Worked problems in designing a nanobody against Toxin Doc

The target is the bacterial protein Toxin Doc, and the binder is a nanobody.

Target sequence: MTIYITETQAIFINETLIDMYSPNEQRGVKDTGLLQSAIYRPQQTVAQEDAYPTIFHKATALFESLAKNHAFYNANKRTALACLEMFLLYNEYELKMSEQESSDFTVNVVEQRLSFEEILKIIKENSSQLPSN

Starting nanobody, numbered sequentially along the chain: EVQLVESGGGLVQAGGSLRLSCAASGFTLRLYTATWYRQAPGKEREWVAAILFGRTPAYADSVKGRFTISRDNSKNTVYLQMNSLKPEDTAVYYCNVFRISPDGIRLNYWGQGTQVTVSS

A model of the two together, with the target as the first chain:
Amino acid sequence: MTIYITETQAIFINETLIDMYSPNEQRGVKDTGLLQSAIYRPQQTVAQEDAYPTIFHKATALFESLAKNHAFYNANKRTALACLEMFLLYNEYELKMSEQESSDFTVNVVEQRLSFEEILKIIKENSSQLPSN
Amino acid sequence: EVQLVESGGGLVQAGGSLRLSCAASGFTLRLYTATWYRQAPGKEREWVAAILFGRTPAYADSVKGRFTISRDNSKNTVYLQMNSLKPEDTAVYYCNVFRISPDGIRLNYWGQGTQVTVSS
Repeated sequence: MTIYITETQAIFINETLIDMYSPNEQRGVKDTGLLQSAIYRPQQTVAQEDAYPTIFHKATALFESLAKNHAFYNANKRTALACLEMFLLYNEYELKMSEQESSDFTVNVVEQRLSFEEILKIIKENSSQLPSN
Repeated sequence: EVQLVESGGGLVQAGGSLRLSCAASGFTLRLYTATWYRQAPGKEREWVAAILFGRTPAYADSVKGRFTISRDNSKNTVYLQMNSLKPEDTAVYYCNVFRISPDGIRLNYWGQGTQVTVSS
């Protein structure tokens, strides 16, 4: 069963990242509708079937929308990446990208240089299943 | 039972090193933000370092380049490597971990602290 990120969790992550890395930047949601659109995208269905059928399709939908929608005043890229990582961890995967790789990847997504399928491929190829505890 | 236990404190001469550990039991650290704070006698508690998941850690300006926070999720433990210690680093060091549940409940745990004393 898939575990999804909530609006409350995304907002908390945004606030945490601003506090950690850029405490002088304005916190908060710029556009609630854009945040909701991003957060609920992975759960979309068509004819009672998942529009995003795998964990990686769902992760891609979440990350792409958070990165591109600009729902927060600040830290949109960092929030998108952290939410992606959190979603994967909830669902038994760990993203294995260096800081430089993840930064470049996120910039390429924001600047619309990658299709959905290309983003999906990168996320899937750079994710490892967590060991059983 | 949920517990955080710090260890690794002690007395060290200026310029020395210590490694603090913060071990969690009764819950899994992997989804938590881990933070170190410190409190010197007569002063307010001060943020030192934080790490979110496996991302690049953040540090207070006073410890940048000298301290390194890390985590080992397989051992359910957070570390603070403290190098080039100064008398000003003398404090009780506290481990804090926190996250927010899907329904908005803040989960927040503190250790009881470990004393670090740096002599000149």

Every structure and every outcome below is computed from a modelled interface, not measured at the bench.

The starting design is the first reference. Phe53 sits in CDR2, and the mutation F53I replaces its aromatic ring with a smaller, branched aliphatic side chain. Does the interface tolerate the exchange?

Result: The modelled interface deteriorates badly, and the reference stays as it is. In the reference, Phe53 packs against the target's Met86 and Leu89. The model finds no reliable placement for the mutant, so the contacts of Ile53 cannot be read. Isoleucine is still hydrophobic, so the likely loss is the broad aromatic surface.

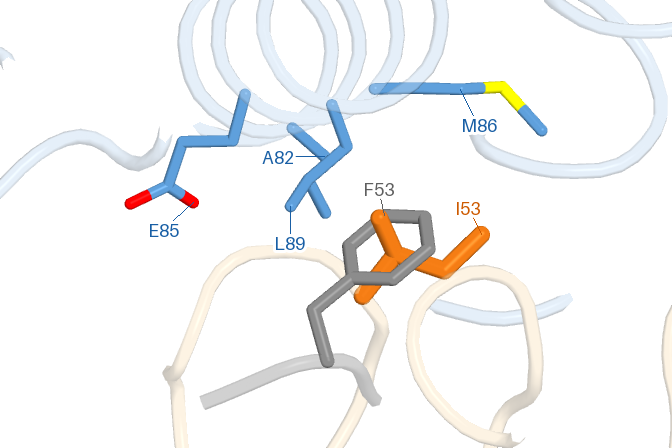
Close-up of F53I with the target's Ala82, Glu85, Met86 and Leu89; the old side chain is gray, the new one orange and the target's residues blue. Only one of the repeated predictions is pictured each time, with dashes for its possible hydrogen bonds; some don't hold up in repeat predictions, and the text doesn't count them.

Ile100 lies in CDR3. The mutation I100L keeps the size and the hydrophobic character but moves the branch point of the side chain. Can so small a change matter?

Result: Yes; the mutant scores above the reference and replaces it, so Leu100 is carried forward. The backbone hydrogen bond from residue 100 to the target's Gln9 survives. Packing shifts from Gln9 and Phe12 to Thr8 and Phe12, and the binder's Arg99 gains a hydrogen bond to the target's Tyr90. Since size and polarity hardly change, the gain probably comes from a better fit of shape.

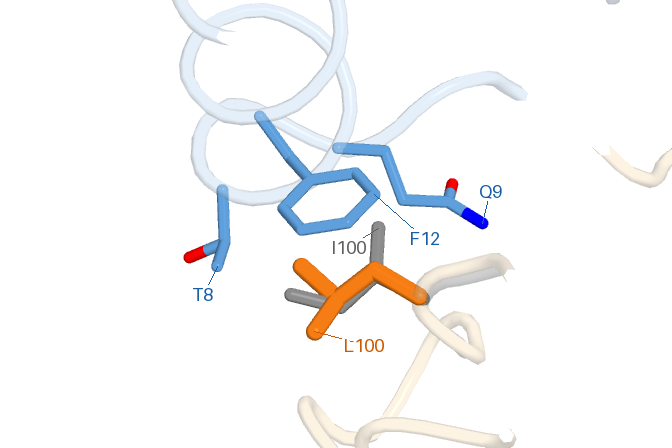
Close-up of I100L with the target's Thr8, Gln9 and Phe12.

Ala58 is a CDR2 residue with only a methyl group for a side chain. A58G removes even that. What is one methyl worth here?

Result: A great deal, according to the model: the mutant scores far below the reference, which is kept. Ala58 packs on the target's Met20 and Tyr21, while Gly58 keeps only a slight contact with Tyr21. The neighbouring Leu52 also loses its packing on Met20. The missing methyl probably leaves this patch underfilled.

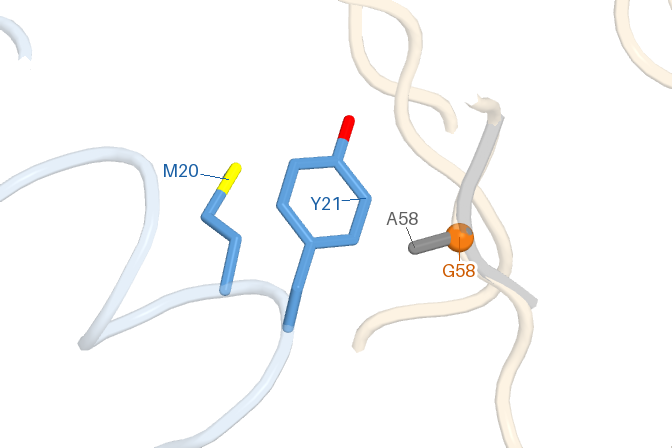
Close-up of A58G with the target's Met20 and Tyr21.

Arg99, in CDR3, is long and positively charged. R99E puts a shorter, negatively charged side chain in its place. How does the interface respond?

Result: The mutant is predicted to bind much more weakly, and Arg99 stays. In the reference, Arg99 hydrogen-bonds to the target's Tyr90. The mutant has no dependable modelled pose, so what Glu99 would touch is unknown. The loss of the long, positive side chain is a plausible cause.

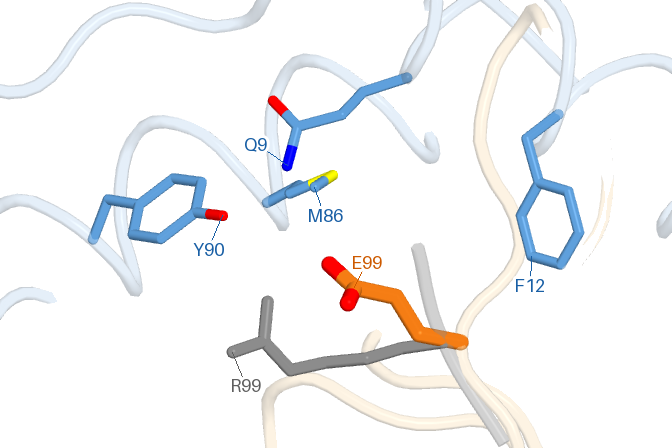
Close-up of R99E, laid onto the earlier design's pose, with the target's Gln9, Phe12, Met86 and Tyr90.

Thr33 is in CDR1. T33V swaps its hydroxyl for a methyl, giving a side chain of similar size but less polarity. Is that an advantage?

Result: Neither an advantage nor a handicap; the mutant scores level with the reference, which is retained. Thr33 grazes the target's Thr16, and Val33 packs on it properly. The binder's Arg30 also gains packing on the target's Leu89, but Arg106 loses its packing on Phe12. These gains and losses may simply offset one another.

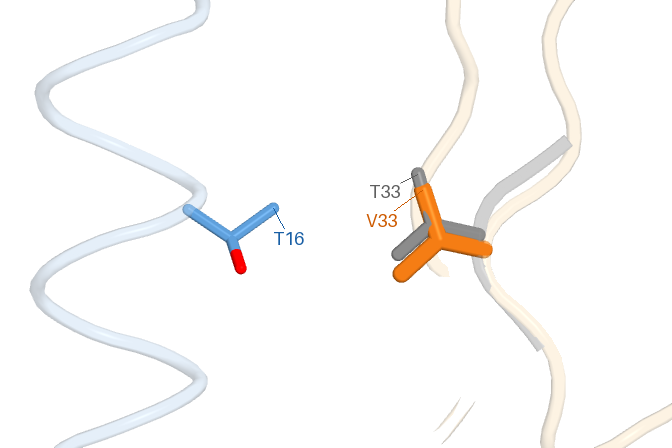
Close-up of T33V with the target's Thr16.

Ser101 is a small, polar residue in CDR3. S101F installs a large aromatic ring. Is there room for it, and use?

Result: The mutation is expected to hurt severely, so Ser101 remains. Ser101 has only a slight contact with the target's Gln9, so little is given up by removing it. The mutant's pose is not trustworthy enough to show where the ring goes. The bulk of phenylalanine is the likeliest problem.

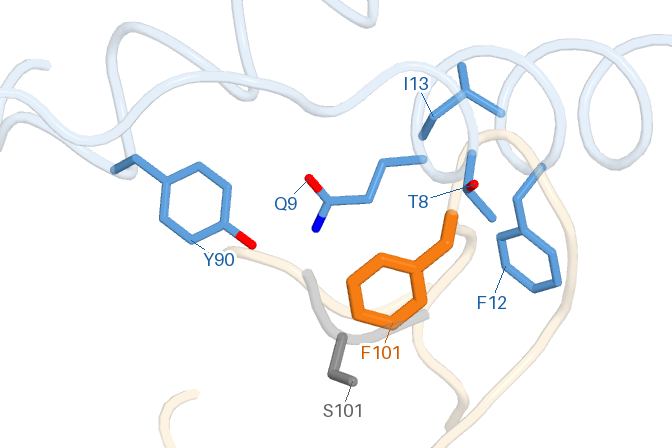
Close-up of S101F, laid onto the earlier design's pose, with the target's Thr8, Gln9, Phe12, Ile13 and Tyr90.

Pro57 is in CDR2. P57D exchanges a rigid, nonpolar residue for a negatively charged one. Does a charge help at this spot?

Result: This charge makes no real difference, and the reference is unchanged. Pro57 meets the target's Tyr21 only lightly, whereas Asp57 makes a backbone hydrogen bond to it. The binder's Asn73 also gains a hydrogen bond to the target's Glu94. Against that, the binder's Thr56 loses its backbone hydrogen bond to Tyr21 and both its hydrogen bond to and packing on Glu99. Asp57 now lies near Glu99, and repulsion between the two negative charges may cancel what is gained.

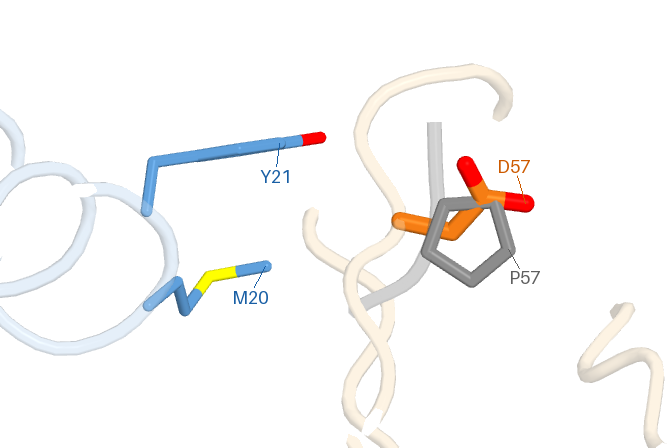
Close-up of P57D with the target's Met20 and Tyr21.

Position 33 in CDR1 comes up again. T33L supplies a larger hydrophobic side chain than valine did. Does the extra size change the answer?

Result: No; the mutant is predicted to bind about as tightly as the reference, which holds its place. Leu33 packs on the target's Thr16, where Thr33 only grazes it. Yet the binder's Phe98 loses its own packing on Thr16, and Arg106 loses Phe12. Leucine may be partly taking over a surface that Phe98 already covers.

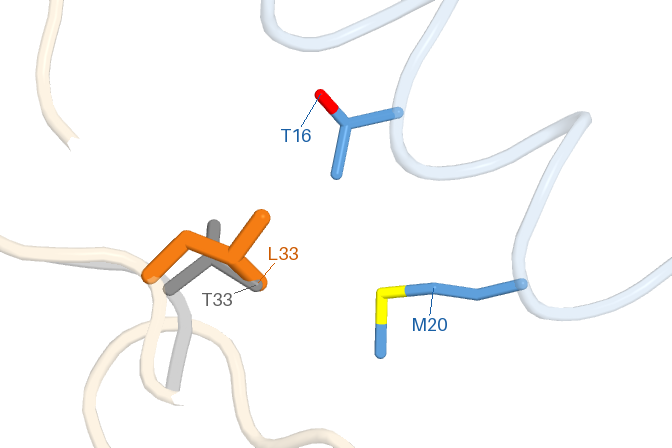
Close-up of T33L with the target's Thr16 and Met20.

Now three mutations arrive together: T33L in CDR1, with F98H and L100D in CDR3. The last two replace hydrophobic side chains with a polar ring and a negative charge. What becomes of the interface?

Result: It deteriorates sharply in the model, and none of the three is kept. In the reference, Phe98 packs on the target's Phe12 and Thr16, while Leu100 packs on Thr8 and Phe12 and makes a backbone hydrogen bond to Gln9. No reliable pose shows what replaces these contacts. T33L alone was neutral, so suspicion falls on the CDR3 pair, where polarity probably suits the surface around Phe12 poorly. The trial cannot say which of the two matters more.

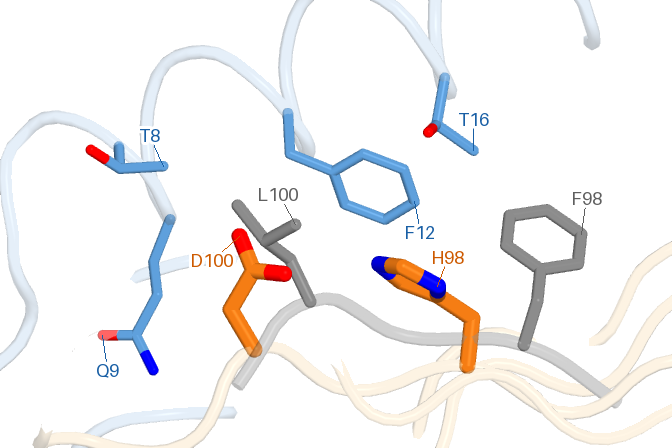
Close-up of L100D and F98H with the target's Thr8, Gln9, Phe12 and Thr16.

Another triple mutant alters three neighbours in CDR2: I51V, L52I and F53V. All stay hydrophobic, but two become smaller and one changes shape. Is hydrophobic character enough?

Result: Apparently not; the mutant scores far below the reference, which stands. Ile51 only skims the target's Met20, but Leu52 packs on Leu17 and Met20, and Phe53 on Ile13, Ala82, Glu85, Met86 and Leu89. The mutant's contacts cannot be read with confidence. Losing the aromatic surface of Phe53 fits the earlier failure of F53I, though the shares of the three mutations remain unseparated.

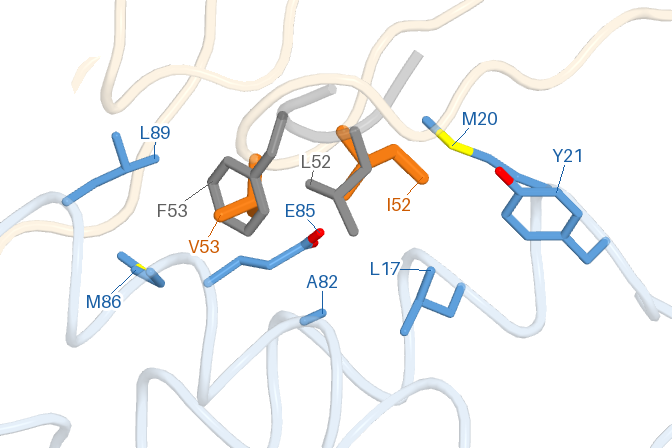
Close-up of F53V and L52I with the target's Leu17, Met20, Tyr21, Ala82, Glu85, Met86 and Leu89.

Arg99 in CDR3 is tested once more. R99I removes the positive charge without introducing a negative one. Is a neutral, hydrophobic side chain acceptable?

Result: The mutant is predicted to bind far more weakly, and Arg99 is retained. The reference's hydrogen bond from Arg99 to the target's Tyr90 is again the contact at stake, and again no dependable pose shows a substitute. Since both glutamate and isoleucine fail, losing arginine itself looks costly, whatever the charge of its replacement.

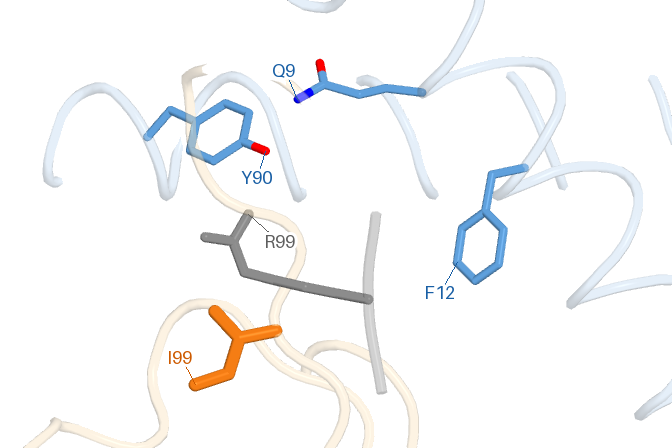
Close-up of R99I with the target's Gln9, Phe12 and Tyr90.

The next mutant combines L31Y in CDR1 with L100A and P102T in CDR3. It adds an aromatic ring, trims a hydrophobic side chain and turns a proline into a polar residue. Where does the balance fall?

Result: Close to zero; the mutant matches the reference and does not displace it. Tyr31 packs on the target's Leu89 and Tyr90, just as Leu31 does. Ala100 keeps the backbone hydrogen bond to Gln9 but packs on Gln9 and Phe12 rather than Thr8 and Phe12. Thr102 gives up packing on Gln9 for packing on Thr6 and backbone hydrogen bonds to Thr6 and Thr8. Elsewhere, Phe53 loses Ala82 and Arg99 loses its hydrogen bond to Tyr90. Gains and losses plausibly offset, but no single mutation can be judged.

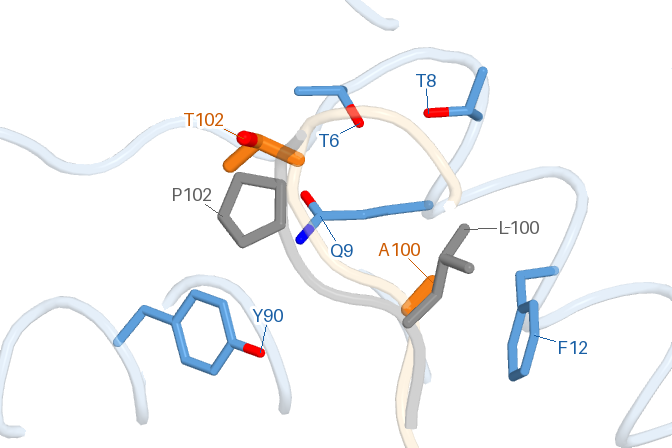
Close-up of L100A and P102T with the target's Thr6, Thr8, Gln9, Phe12 and Tyr90.

Ala58 in CDR2 has been tried smaller; A58V makes it larger. Does more hydrophobic surface pay off?

Result: The modelled interface becomes much worse, so alanine stays. Ala58 packs on the target's Met20 and Tyr21, and the mutant offers no reliable pose to compare. With glycine and valine both failing, the site seems to suit a side chain of alanine's size.

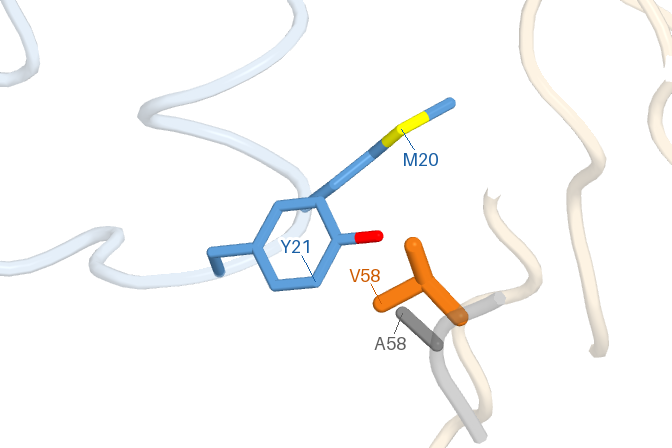
Close-up of A58V with the target's Met20 and Tyr21.

Arg55 is a CDR2 residue. R55Q keeps a polar side chain but removes its positive charge. Can glutamine stand in?

Result: Not fully; the mutant scores below the reference, which is kept. Arg55 packs on and forms a salt bridge with the target's Glu85, and its side chain hydrogen-bonds to Ser102 and to the backbone of Leu95 and Met97. Gln55 turns to other partners, packing on Leu17 and Tyr21 and hydrogen-bonding to Arg78, including its backbone. The binder's Arg106 also loses Phe12. The missing charge opposite Glu85 is a likely reason.

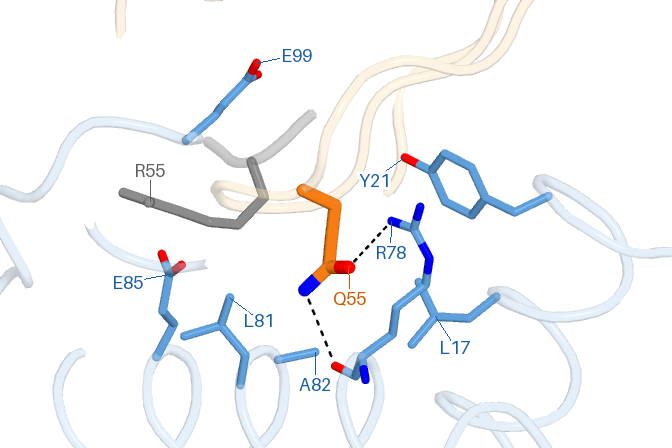
Close-up of R55Q with the target's Leu17, Tyr21, Arg78, Leu81, Ala82, Glu85 and Glu99.

Thr56, also in CDR2, is small and polar. T56L makes it larger and hydrophobic. Is the trade worthwhile?

Result: The mutation is expected to help, and the mutant becomes the new reference, carrying Leu56 alongside Leu100. The backbone hydrogen bond to the target's Tyr21 is kept. Residue 56 gives up its packing on Tyr21 and Glu99 and its hydrogen bond to Glu99, and packs instead on Arg78, Leu81 and Ala82. The binder's Pro57 gains a backbone hydrogen bond to Tyr21 and packing on Glu99. Leucine probably gains by covering the hydrophobic Leu81 and Ala82.

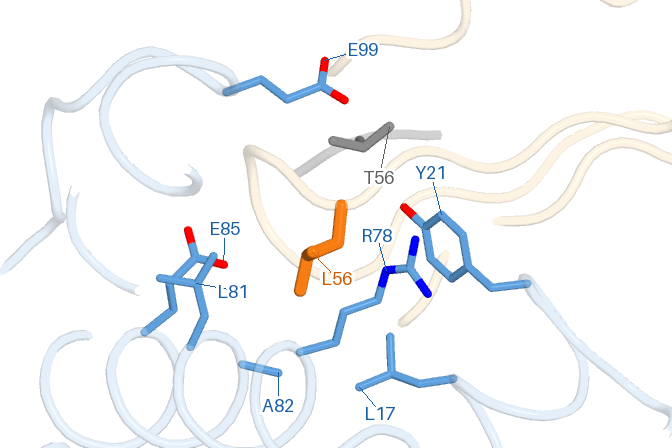
Close-up of T56L with the target's Leu17, Tyr21, Arg78, Leu81, Ala82, Glu85 and Glu99.

A further triple mutant stays within CDR2: I51V, R55K and P57K. One hydrophobic residue shrinks, one positive side chain replaces another, and a new positive charge appears at position 57. What is the joint effect?

Result: The mutant scores above the reference and replaces it, with all three mutations carried forward. Val51 has no steady contact with the target, where Ile51 only skimmed Met20. Lys55 keeps the packing on Glu85, Met97 and Ser102 and the side-chain hydrogen bonds to the backbone of Leu95 and Met97; it adds packing on Leu95 and a backbone hydrogen bond to Glu85. Lys57 keeps the backbone hydrogen bond to Tyr21 and the packing on Glu99, and adds a salt bridge to Glu99. The binder's Leu52 loses Met20. Opposite charges at Lys57 and Glu99 may contribute, but the trial does not isolate any one mutation.

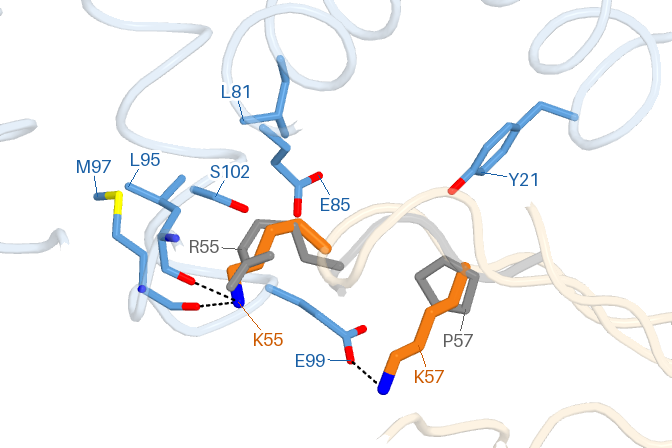
Close-up of R55K and P57K with the target's Tyr21, Leu81, Glu85, Leu95, Met97, Glu99 and Ser102.

No further mutants follow, so this reference is the best design overall. It differs from the start by I51V, R55K, T56L, P57K and I100L, and it is predicted to bind far more tightly than the starting nanobody.

Final design: EVQLVESGGGLVQAGGSLRLSCAASGFTLRLYTATWYRQAPGKEREWVAAVLFGKLKAYADSVKGRFTISRDNSKNTVYLQMNSLKPEDTAVYYCNVFRLSPDGIRLNYWGQGTQVTVSS

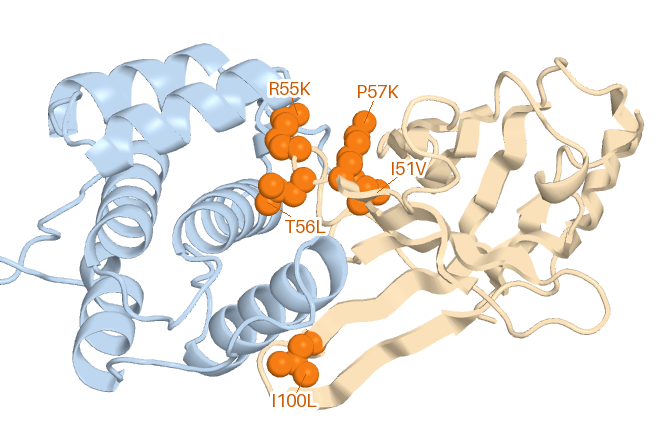
The whole final complex, with the target pale blue, the binder pale orange and the side chains that differ from the start shown as orange spheres.

What, then, does this target want from a binder? The predictions favor a hydrophobic core in CDR2. Phe53 should stay aromatic, since isoleucine fails there and valine fails in company. Position 58 wants alanine, neither smaller nor larger. Position 56 gains from leucine, which reaches Leu81 and Ala82 on the target.

Around that core, the target's acidic residues favor positive charge. Position 55 suits arginine or lysine better than glutamine, although lysine was tested only alongside other changes. At position 57, lysine belongs to a successful trio and can pair with Glu99, while aspartate brings no gain.

In CDR3, Arg99 should be kept, and leucine is preferred to isoleucine at 100. Hydrophobic side chains at 98 and 100 look safer than polar or charged ones, though that evidence comes from a combined mutant. Bulk at 101 is best avoided. Position 33 is forgiving: valine and leucine do no better than threonine.